The target is a transglycosylase from Acetobacteraceae.

Target sequence: MFFLGAALLAAPVAFSKPAEAGPRNACLEAVRAAEVKYDLPEGLLVSVALAESGLHAHALSIGGRAYYPDSRSEARALLVRAPARASVMAGCVQVNARVHARNGSDWPLDPERSADWAARYLRMHYETTGNWTDALRRWNGGGAASMKLVCRVDAKLQVVNPASDVLGSPDCGRTQVARARRDGRALLELAEAN

Starting binder sequence: GGTMRVQVPFNLPSGEIFSLGGSIDLDDQSKEEMEKEVEENLDEFKEDIDVFKEWLKKKKIDLEVDEEIVVEKQREDFKDQLEEYLKEKEKE

Predicted structure:
């Protein structure tokens, strides 16, 4: 019985093509670029987008109900049909479309435009408050409930930039933090691969 | 589980829109509890308006901000969105 000859054990080399950016990768790259452009703390805007949309460029919240359309055109169709009095949060960073995207504009679904807007908007709130925790509380609406947002974003920040303490190490529930960190890690990995 | 986020826009002379606002928790709250949270939110909002007015002075931005008008608009917007939320919840 003959030995099987030494076959060339070439691991399959997947051809690397520049992949067309998916909605999560497009969101991730846009928020990373905006952090650099506007001198935001590293990982803060990525963490906001993780907490708000799971890094999904086409994400919508209409009347509090979440949608994740496969395409920008599907997302725009939902935006146009949204009931006039319903809240609408749109895109990578969940821009308040009723306030910032009047007349049916869909610019929040463009990850580069919405990330640029979010970075400028967060910077302006930092200029009014003097610290990033309060800036974050006011970015999407202040009030007593805004600490839930801070806690969600800080949990994502522990994944995105573990060395960062820009949010002041808030006292958040350990189980909620652990869950948010696990979910954030999975979504970040998904966005980097696609 | 969610939050209700309500914001009042300010059109800056630059053409940018700045906003101030508030949020309330929608989870496991009665209508009366949410309405109380709105009033507490409005008290913090008044302080945010004062901080914003000082920021406008610091940046030399010529924009008039009438606190009473802005607070009443925020209250009305909260009440409108809460009413819409409760109507949709009744359909469930």
């Amino acid at each position: 019985m003959f030995f099987l000859g030494a076959a060339l054990l070439a691991a399959p080399v997947a051809f690397s093509k520049p992949a067309e950016a998916g909605p999560r990768n497009a969101c991730l790259e846009a928020v990373r670029a905006a952090e650099v452009k506007y001198d935001l703390p590293e990982g803060l805007l990525v963490s906001v987008a993780l907490a708000e949309s799971g890094l999904h460029a086409h994400a919508l919240s209409i009347g509090g109900r979440a949608y994740y359309p496969d395409s920008r055109s599907e997302a725009r169709a939902l935006l146009v049909r949204a009931p006039a009095r319903a809240s609408v949060m749109a895109g990578c960073v969940q821009v308040n479309a009723r306030v910032h995207a009047r007349n049916g504009s869909d610019w929040p679904l463009d990850p580069e435009r919405s990330a640029d807007w979010a970075a400028r908007y967060l910077r302006m709130h930092y200029e009014t408050t003097g610290n990033w925790t309060d800036a974050l509380r006011r970015w999407n609406g202040g009030g007593a409930a805004s600490m839930k947002l801070v806690c969600r974003v800080d949990a994502k920040l522990q994944v995105v930039n573990p060395a960062s303490d820009v949010l002041g190490s808030p006292d958040c529930g350990r189980t909620q933090v652990a869950r948010a960190r696990r979910d954030g890690r999975a979504l970040l990995e998904l966005a980097e691969a696609n | 589980g969610g939050t209700m986020r309500v914001q009042v826009p300010f059109n800056l002379p630059s053409g940018e829109i700045f906003s101030l606002g508030g949020s309330i928790d929608l989870d496991d709250q009665s209508k009366e509890e949410m309405e109380k949270e709105v009033e507490e939110n409005l008290d913090e909002f008044k302080e945010d308006i004062d901080v914003f007015k000082e920021w406008l002075k610091k940046k030399k931005i010529d924009l008039e901000v009438d606190e009473e008008i802005v607070v009443e608009k925020q209250r009305e917007d909260f009440k409108d969105q809460l009413e819409e939320y409760l109507k949709e919840k009744e359909k469930e």

All structures and effects on binding described here were computed, not measured.

## Variant 1: F18L and D27E

In the starting binder, the initial baseline, Phe18 on the second strand rested against the target's Met124 and His125, while Asp27, in a loop, grazed its Lys148. With F18L and D27E, predicted affinity fell. Leu18 reached only Met124, and Glu27 found no lasting partner. Leucine may cover this helical surface less fully than an aromatic ring, though either swap could have been responsible.

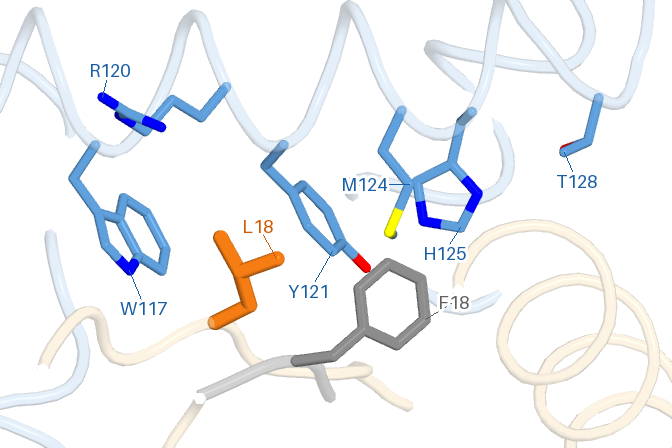
F18L near target Tyr121, Met124 and His125, with the old side chain gray, the new one orange and target residues blue. In every panel, a dashed line is a polar contact in that particular model; some don't hold up in repeat predictions, and the text doesn't count them.

## Variant 2: F18M and D48L

F18M replaced the same ring, and D48L removed a first-helix aspartate that formed a salt bridge with the target's Arg138. The variant was a poorer predicted binder. Met18 lay against target Tyr121 and Met124 but missed His125. Leu48 still touched Arg138 but could not pair with its charge, so both losses plausibly contributed.

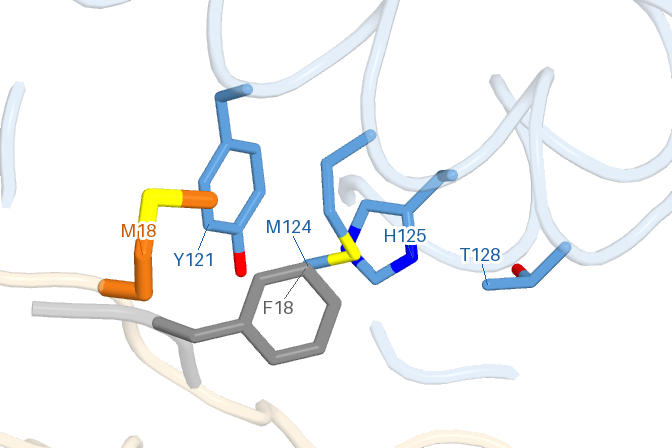
F18M beside target Tyr121, Met124, His125 and Thr128.

## Variant 3: G21R, G22A and E84W

Binder Gly21 and Gly22, leading into the third strand, lightly touched the target's Gly141 and Gly142, and Glu84 on the second helix leaned on its Arg85. G21R, G22A and E84W gave a variant inferior by the score. Arg21 brushed many target residues without settling, Ala22 made only faint contact, and Trp84 lay against target Arg85 and Ala86. Binder Gln7 and Ser19 lost their hydrogen bonds to target Tyr121, perhaps because added bulk shifted the strands.

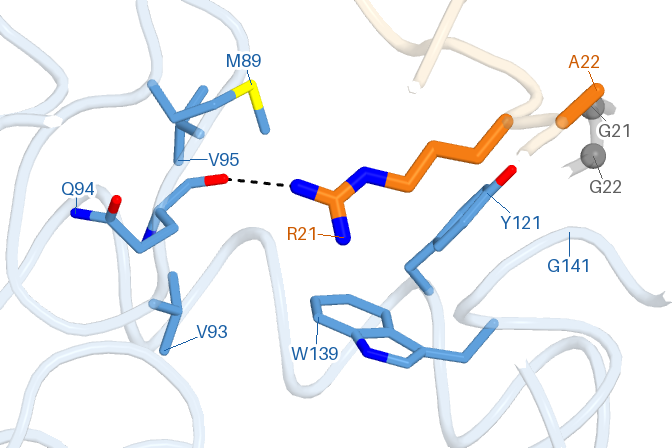
G21R and G22A near target Met89, Gln94, Tyr121, Trp139 and Gly141.

## Variant 4: R5K, Q7M and L20R

On the binder's first strand, Arg5 paired with the target's Glu52 and hydrogen-bonded to its Asn140, while Gln7 hydrogen-bonded to its Asn96 and Tyr121. Binder Leu20 had no regular partner. After R5K, Q7M and L20R, predicted affinity fell sharply, and the binder could not be placed reliably. Methionine cannot reproduce glutamine's hydrogen bonds, and Arg20 may have disturbed the fold, but neither effect was isolated.

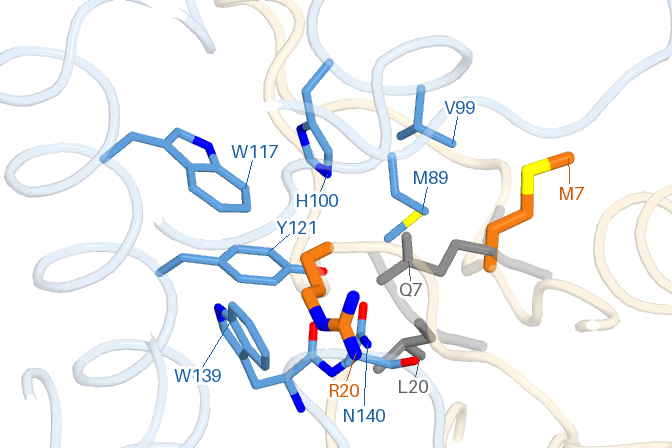
L20R and Q7M overlaid on the baseline pose, near target Val99, His100, Tyr121 and Asn140.

## Variant 5: I17F, S19N and V51T

I17F, S19N and V51T altered three contacting binder residues: Ile17 lay against the target's His100, Ser19 hydrogen-bonded to its Tyr121, and Val51, on the first helix, touched its Thr128. By the model, the variant was far less likely to bind. No dependable arrangement emerged, so crowding by the two larger strand residues remained only a possibility.

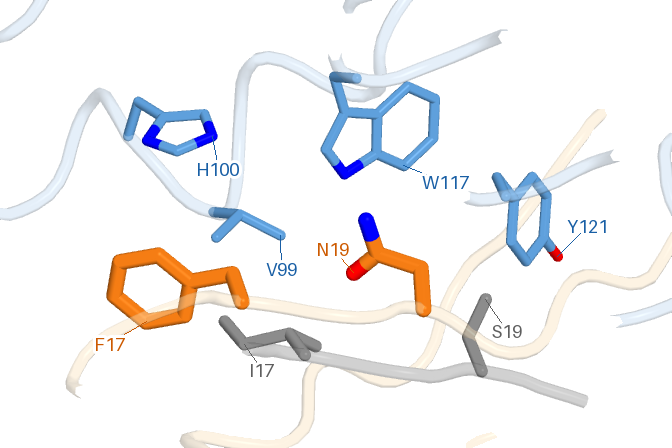
I17F and S19N with target Val99, His100, Trp117 and Tyr121.

## Variant 6: Q7H, K59L and E84D

Q7H replaced the glutamine bonded to target Asn96 and Tyr121, K59L removed a first-helix lysine paired with target Glu127, and E84D shortened the acid beside target Arg85. The result was a poorer predicted binder. His7 kept the Asn96 bond but not the Tyr121 bond, and Leu59 lost hold of the target. A new salt bridge from Asp84 to Arg85 apparently did not compensate.

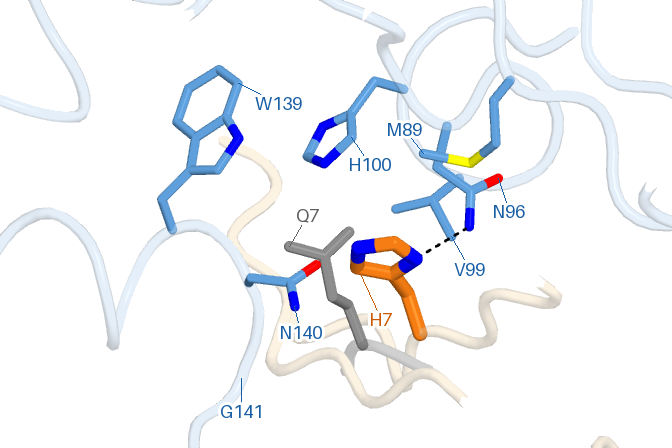
Q7H among target Met89, Asn96, Val99 and His100.

## Variant 7: P9E

Pro9, on the binder's first strand, only skimmed the target's Val99 and Arg102. P9E caused a large fall in predicted affinity and left the binder's position uncertain. Such faint contacts did not explain the result. Proline restricts the backbone, and it may have held the strand in a shape that suited the target.

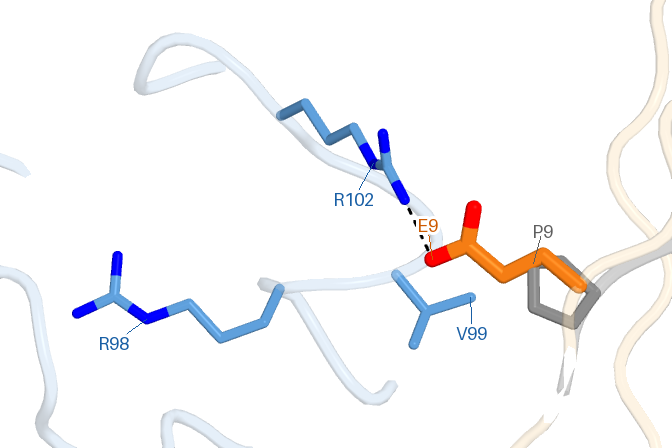
P9E near target Arg98, Val99 and Arg102.

## Variant 8: Q7R, G21A and D48F

Q7R, G21A and D48F enlarged the binder residues facing the target's Asn96, Gly141 and Arg138, respectively. This variant was far inferior by the score, and no trustworthy complex was obtained. Phenylalanine could not have kept the Arg138 salt bridge, and the other swaps may have crowded the strands, but their shares could not be separated.

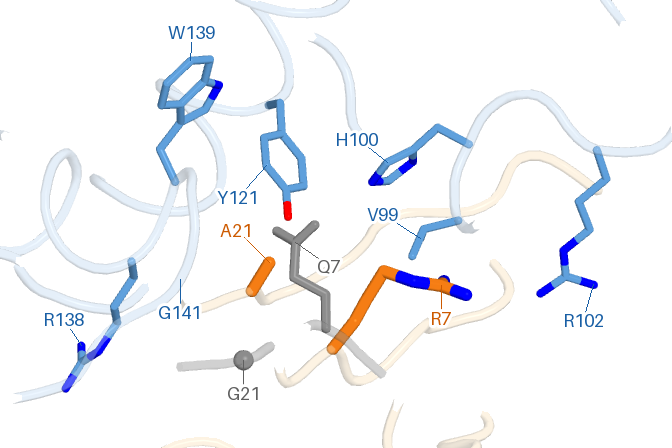
Q7R and G21A superimposed on the baseline pose, near target Val99, His100, Tyr121 and Gly141.

## Variant 9: R5N, Q7W and N41S

R5N and Q7W replaced the first-strand residues bonded to target Glu52, Asn140, Asn96 and Tyr121. N41S shortened a first-helix residue that brushed target Gly142 to Ala144. Predicted affinity dropped. Asn5 and Ser41 made only glancing contact, while Trp7 lay against target Met89, Asn96 and Val99 without hydrogen bonding. Binder Asp80 and Glu83 also lost their salt bridges to target Arg85. The new packing seemingly did not repay the polar losses.

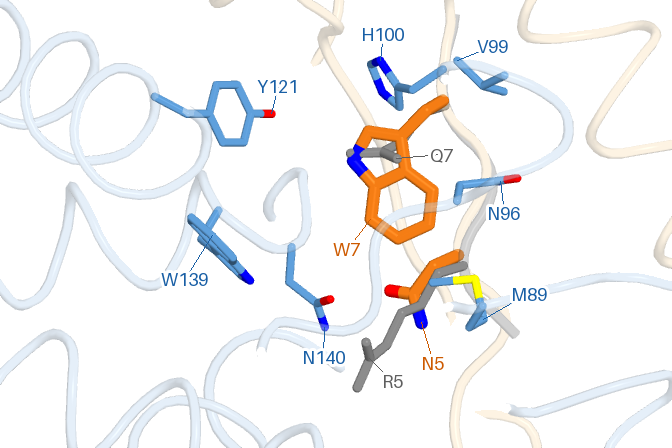
Q7W and R5N near target Met89, Asn96, Val99 and Asn140.

## Variant 10: Q7E, L12Y and D25Q

Q7E put a charge on the residue bonded to target Asn96 and Tyr121, L12Y enlarged one that grazed target Met124, and D25Q neutralized the third-strand partner of target Lys148. The model rated the variant less likely to bind. Glu7 kept both hydrogen bonds and added one to target His100, while Tyr12 remained peripheral. Gln25 touched Lys148 without a salt bridge, and binder Glu16 lost its pairing with target Arg120. The missing charge pairs were a plausible cause.

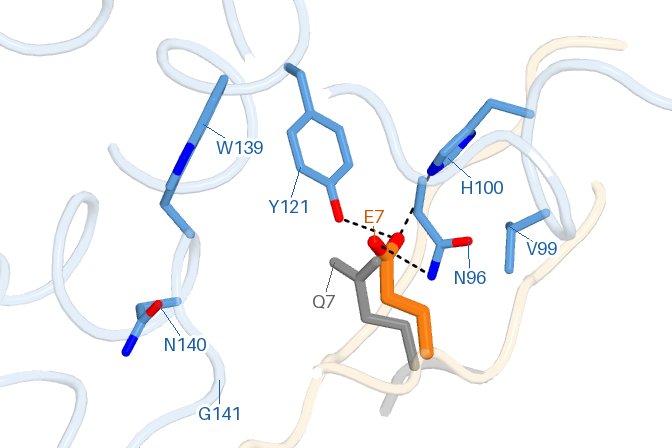
Q7E with target Asn96, His100 and Tyr121.

## Variant 11: L12I, E16T and E44T

Binder Leu12 grazed the target's Met124, and Glu16 paired with its Arg120. Glu44, on the binder's first helix, paired with target Arg137 and hydrogen-bonded to the Gly143 backbone. L12I, E16T and E44T produced a much poorer predicted binder with no reliable placement. Threonine is short and uncharged, so the loss of both arginine pairings probably mattered.

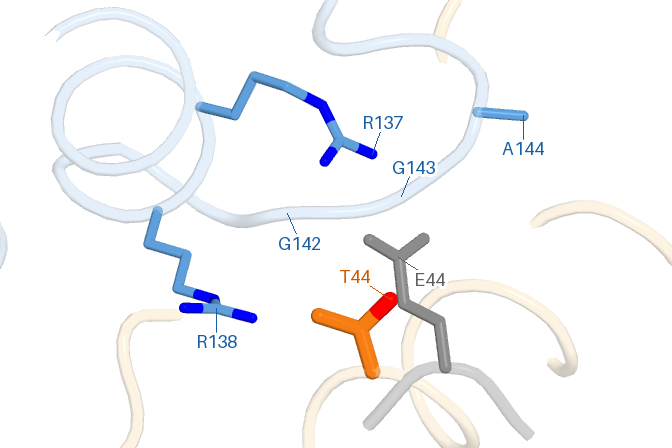
E44T overlaid on the baseline pose, near target Arg137, Arg138 and Gly143.

## Variant 12: V51L

V51L lengthened the first-helix side chain resting on the target's Thr128. Predicted affinity was essentially unchanged, and the swap was not kept. Leu51 only brushed target Thr128 and Arg138, while binder Trp55 gained a hydrogen bond to target Glu127. The site appeared to accept either aliphatic residue.

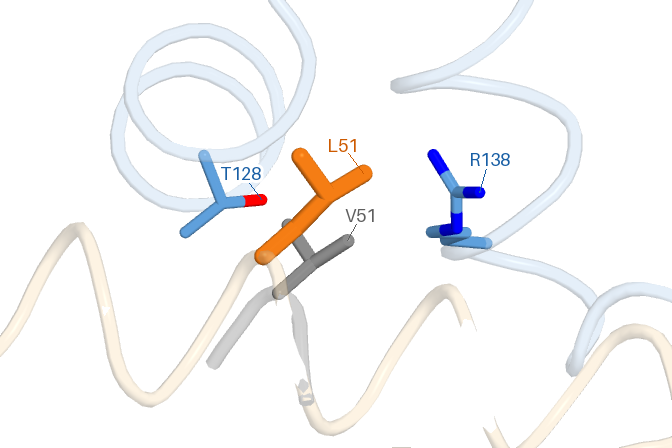
V51L beside target Thr128 and Arg138.

## Variant 13: I69L and Q74L

I69L and Q74L changed two residues on the binder's second helix, neither in regular contact with the target. Predicted affinity rose greatly, and this variant became the baseline. Neither leucine engaged the target, but binder Ser19 gained a hydrogen bond to target His100, and Ser23 gained one to the target's Ser146 backbone. Binder Glu83 lost its salt bridge to target Arg85. Leucine favors helices, so the pair may have steadied the fold and helped indirectly.

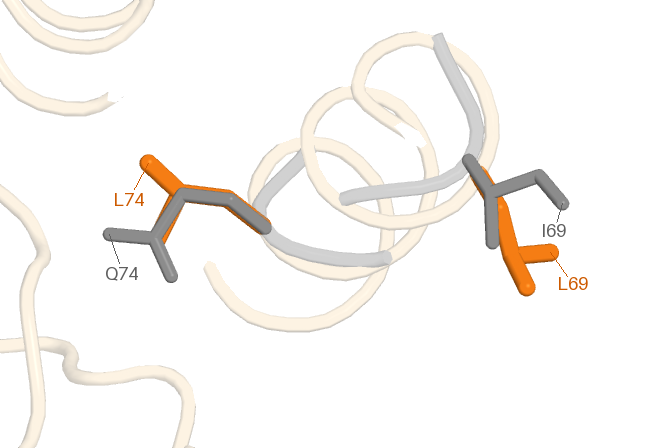
I69L and Q74L, with no target residue close enough to draw.

## Variant 14: N11E

N11E placed an acid on the binder's first strand, where Asn11 had skimmed the target's Arg102. The variant was about level with the baseline by the score and was set aside. Glu11 formed no lasting contact, suggesting that a nearby opposite charge does not guarantee a salt bridge.

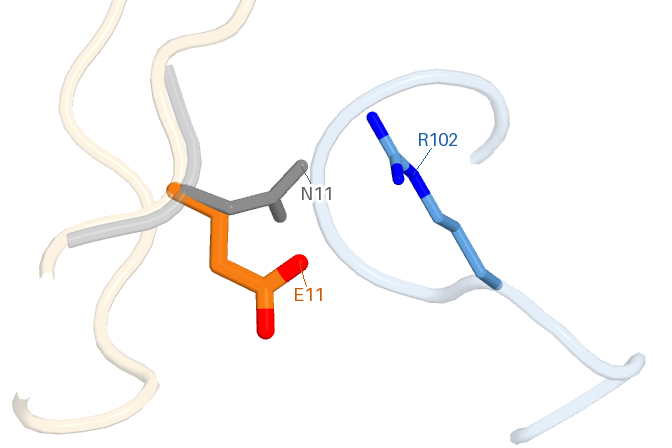
N11E near target Arg102.

## Variant 15: Q29K

Q29K added a positive charge at a binder loop position with no persistent target contact. By the model, binding was about as likely as before, and the baseline stood. Lys29 also stayed clear of the target, which probably explained the indifference.

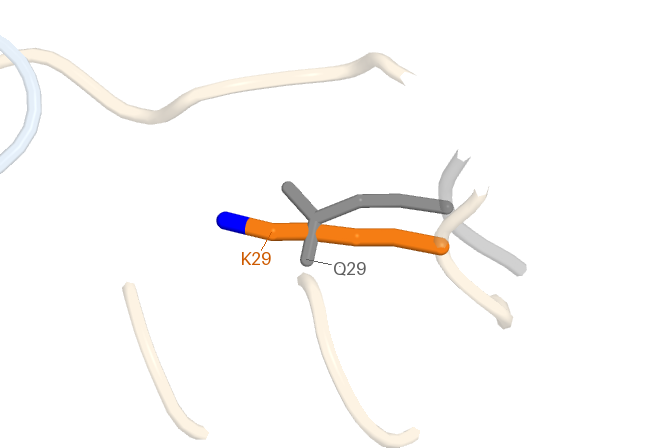
Q29K, with no target residue within drawing range.

## Variant 16: I24L, M34L and V51L

Binder Ile24, on the third strand, grazed the target's Ala145. On the first helix, Met34 had no target partner and Val51 touched target Thr128. I24L, M34L and V51L together made a better predicted binder, which became the baseline. Leu24 and Leu51 met the target only lightly and Leu34 had no steady contact, so the interface offered little explanation. V51L alone had been neutral on an earlier baseline, hinting that the other swaps, or the combination, improved internal packing.

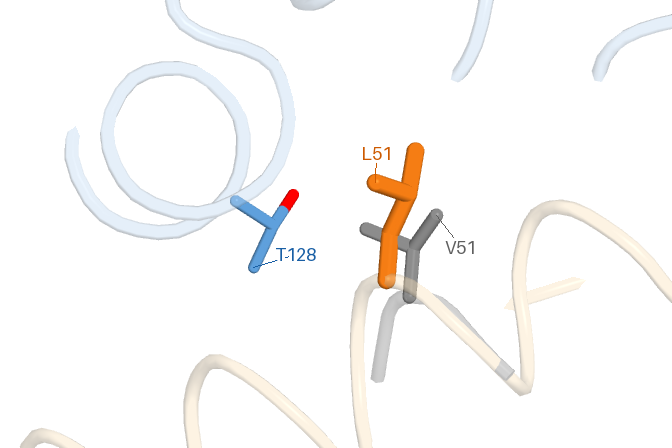
V51L next to target Thr128.

## Variant 17: R5Y

In this baseline, binder Arg5 still lay against and hydrogen-bonded to the target's Asn140, but it lacked the earlier Glu52 salt bridge and sat near target Arg152. With R5Y, predicted affinity rose, and the swap was carried forward. Tyr5 rested on Asn140, binder Gln7 gained contact with target Val99, and Ser23 added a hydrogen bond to the target's Ala145 backbone. The neutral ring probably relieved repulsion from Arg152 while preserving packing that the smaller Asn5 had not supplied.

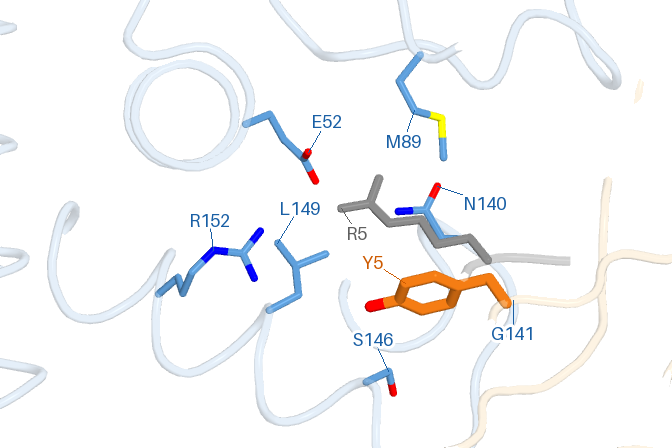
R5Y near target Glu52, Asn140, Leu149 and Arg152.

## Variant 18: Q7F

Binder Gln7 now hydrogen-bonded to the target's Asn96 and lay against its Val99 and Asn140. Q7F was inferior by the score and was not kept. Phe7 rested on target Asn140 and Gly141 but gave up Asn96 and Val99, and binder Ser23 lost its bond to target Ala145. This lone swap suggested that the site suits a slender polar side chain better than a nonpolar ring.

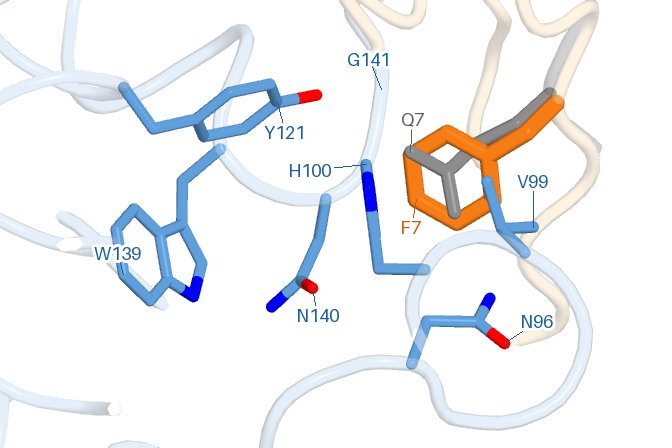
Q7F among target Asn96, Val99, Asn140 and Gly141.

## The resulting design

Variant 17 was the best overall, carrying R5Y, I24L, M34L, V51L, I69L and Q74L. It was a far better predicted binder than the starting design, with a confidently modelled interface.

Final binder sequence: GGTMYVQVPFNLPSGEIFSLGGSLDLDDQSKEELEKEVEENLDEFKEDIDLFKEWLKKKKIDLEVDEELVVEKLREDFKDQLEEYLKEKEKE

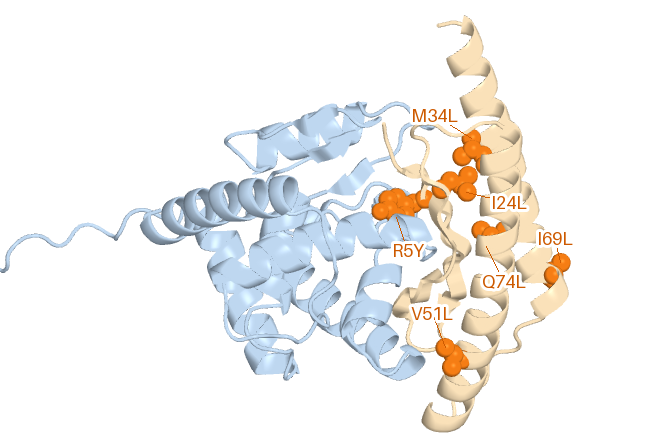
The whole final complex, with the target pale blue, the binder pale orange and side chains that differ from the start as orange spheres.

## What the target wants

The predictions favored a binder strand running closely along the target's Gly141 and Gly142, with backbone hydrogen bonds from Gly21, Gly22 and a small polar Ser23. Nearby, they favored tyrosine at binder position 5 against target Asn140, glutamine at 7 for target Asn96, and proline at 9.

On the target's helices, the preferred design placed Ile17 against His100, the Ser19 backbone against Tyr121 and His125, and the aromatic Phe18 and Trp55 over Met124 and Thr128. Complementary charges completed the interface: binder Glu16 with target Arg120, Asp25 and Asp27 with Lys148, Glu44 with Arg137 and Arg138, Asp48 with Arg138, and Lys59 with Glu127. Evidence for most of these came from combined swaps or contacts alone, so their individual importance remained uncertain.

The predictions argued against neutralizing those charges, enlarging the glycines, replacing Pro9 with an acid, or placing phenylalanine at 7 or a positive charge near target Arg152. They also favored leucines with little or no target contact, especially the pair at binder positions 69 and 74, probably because these supported the fold.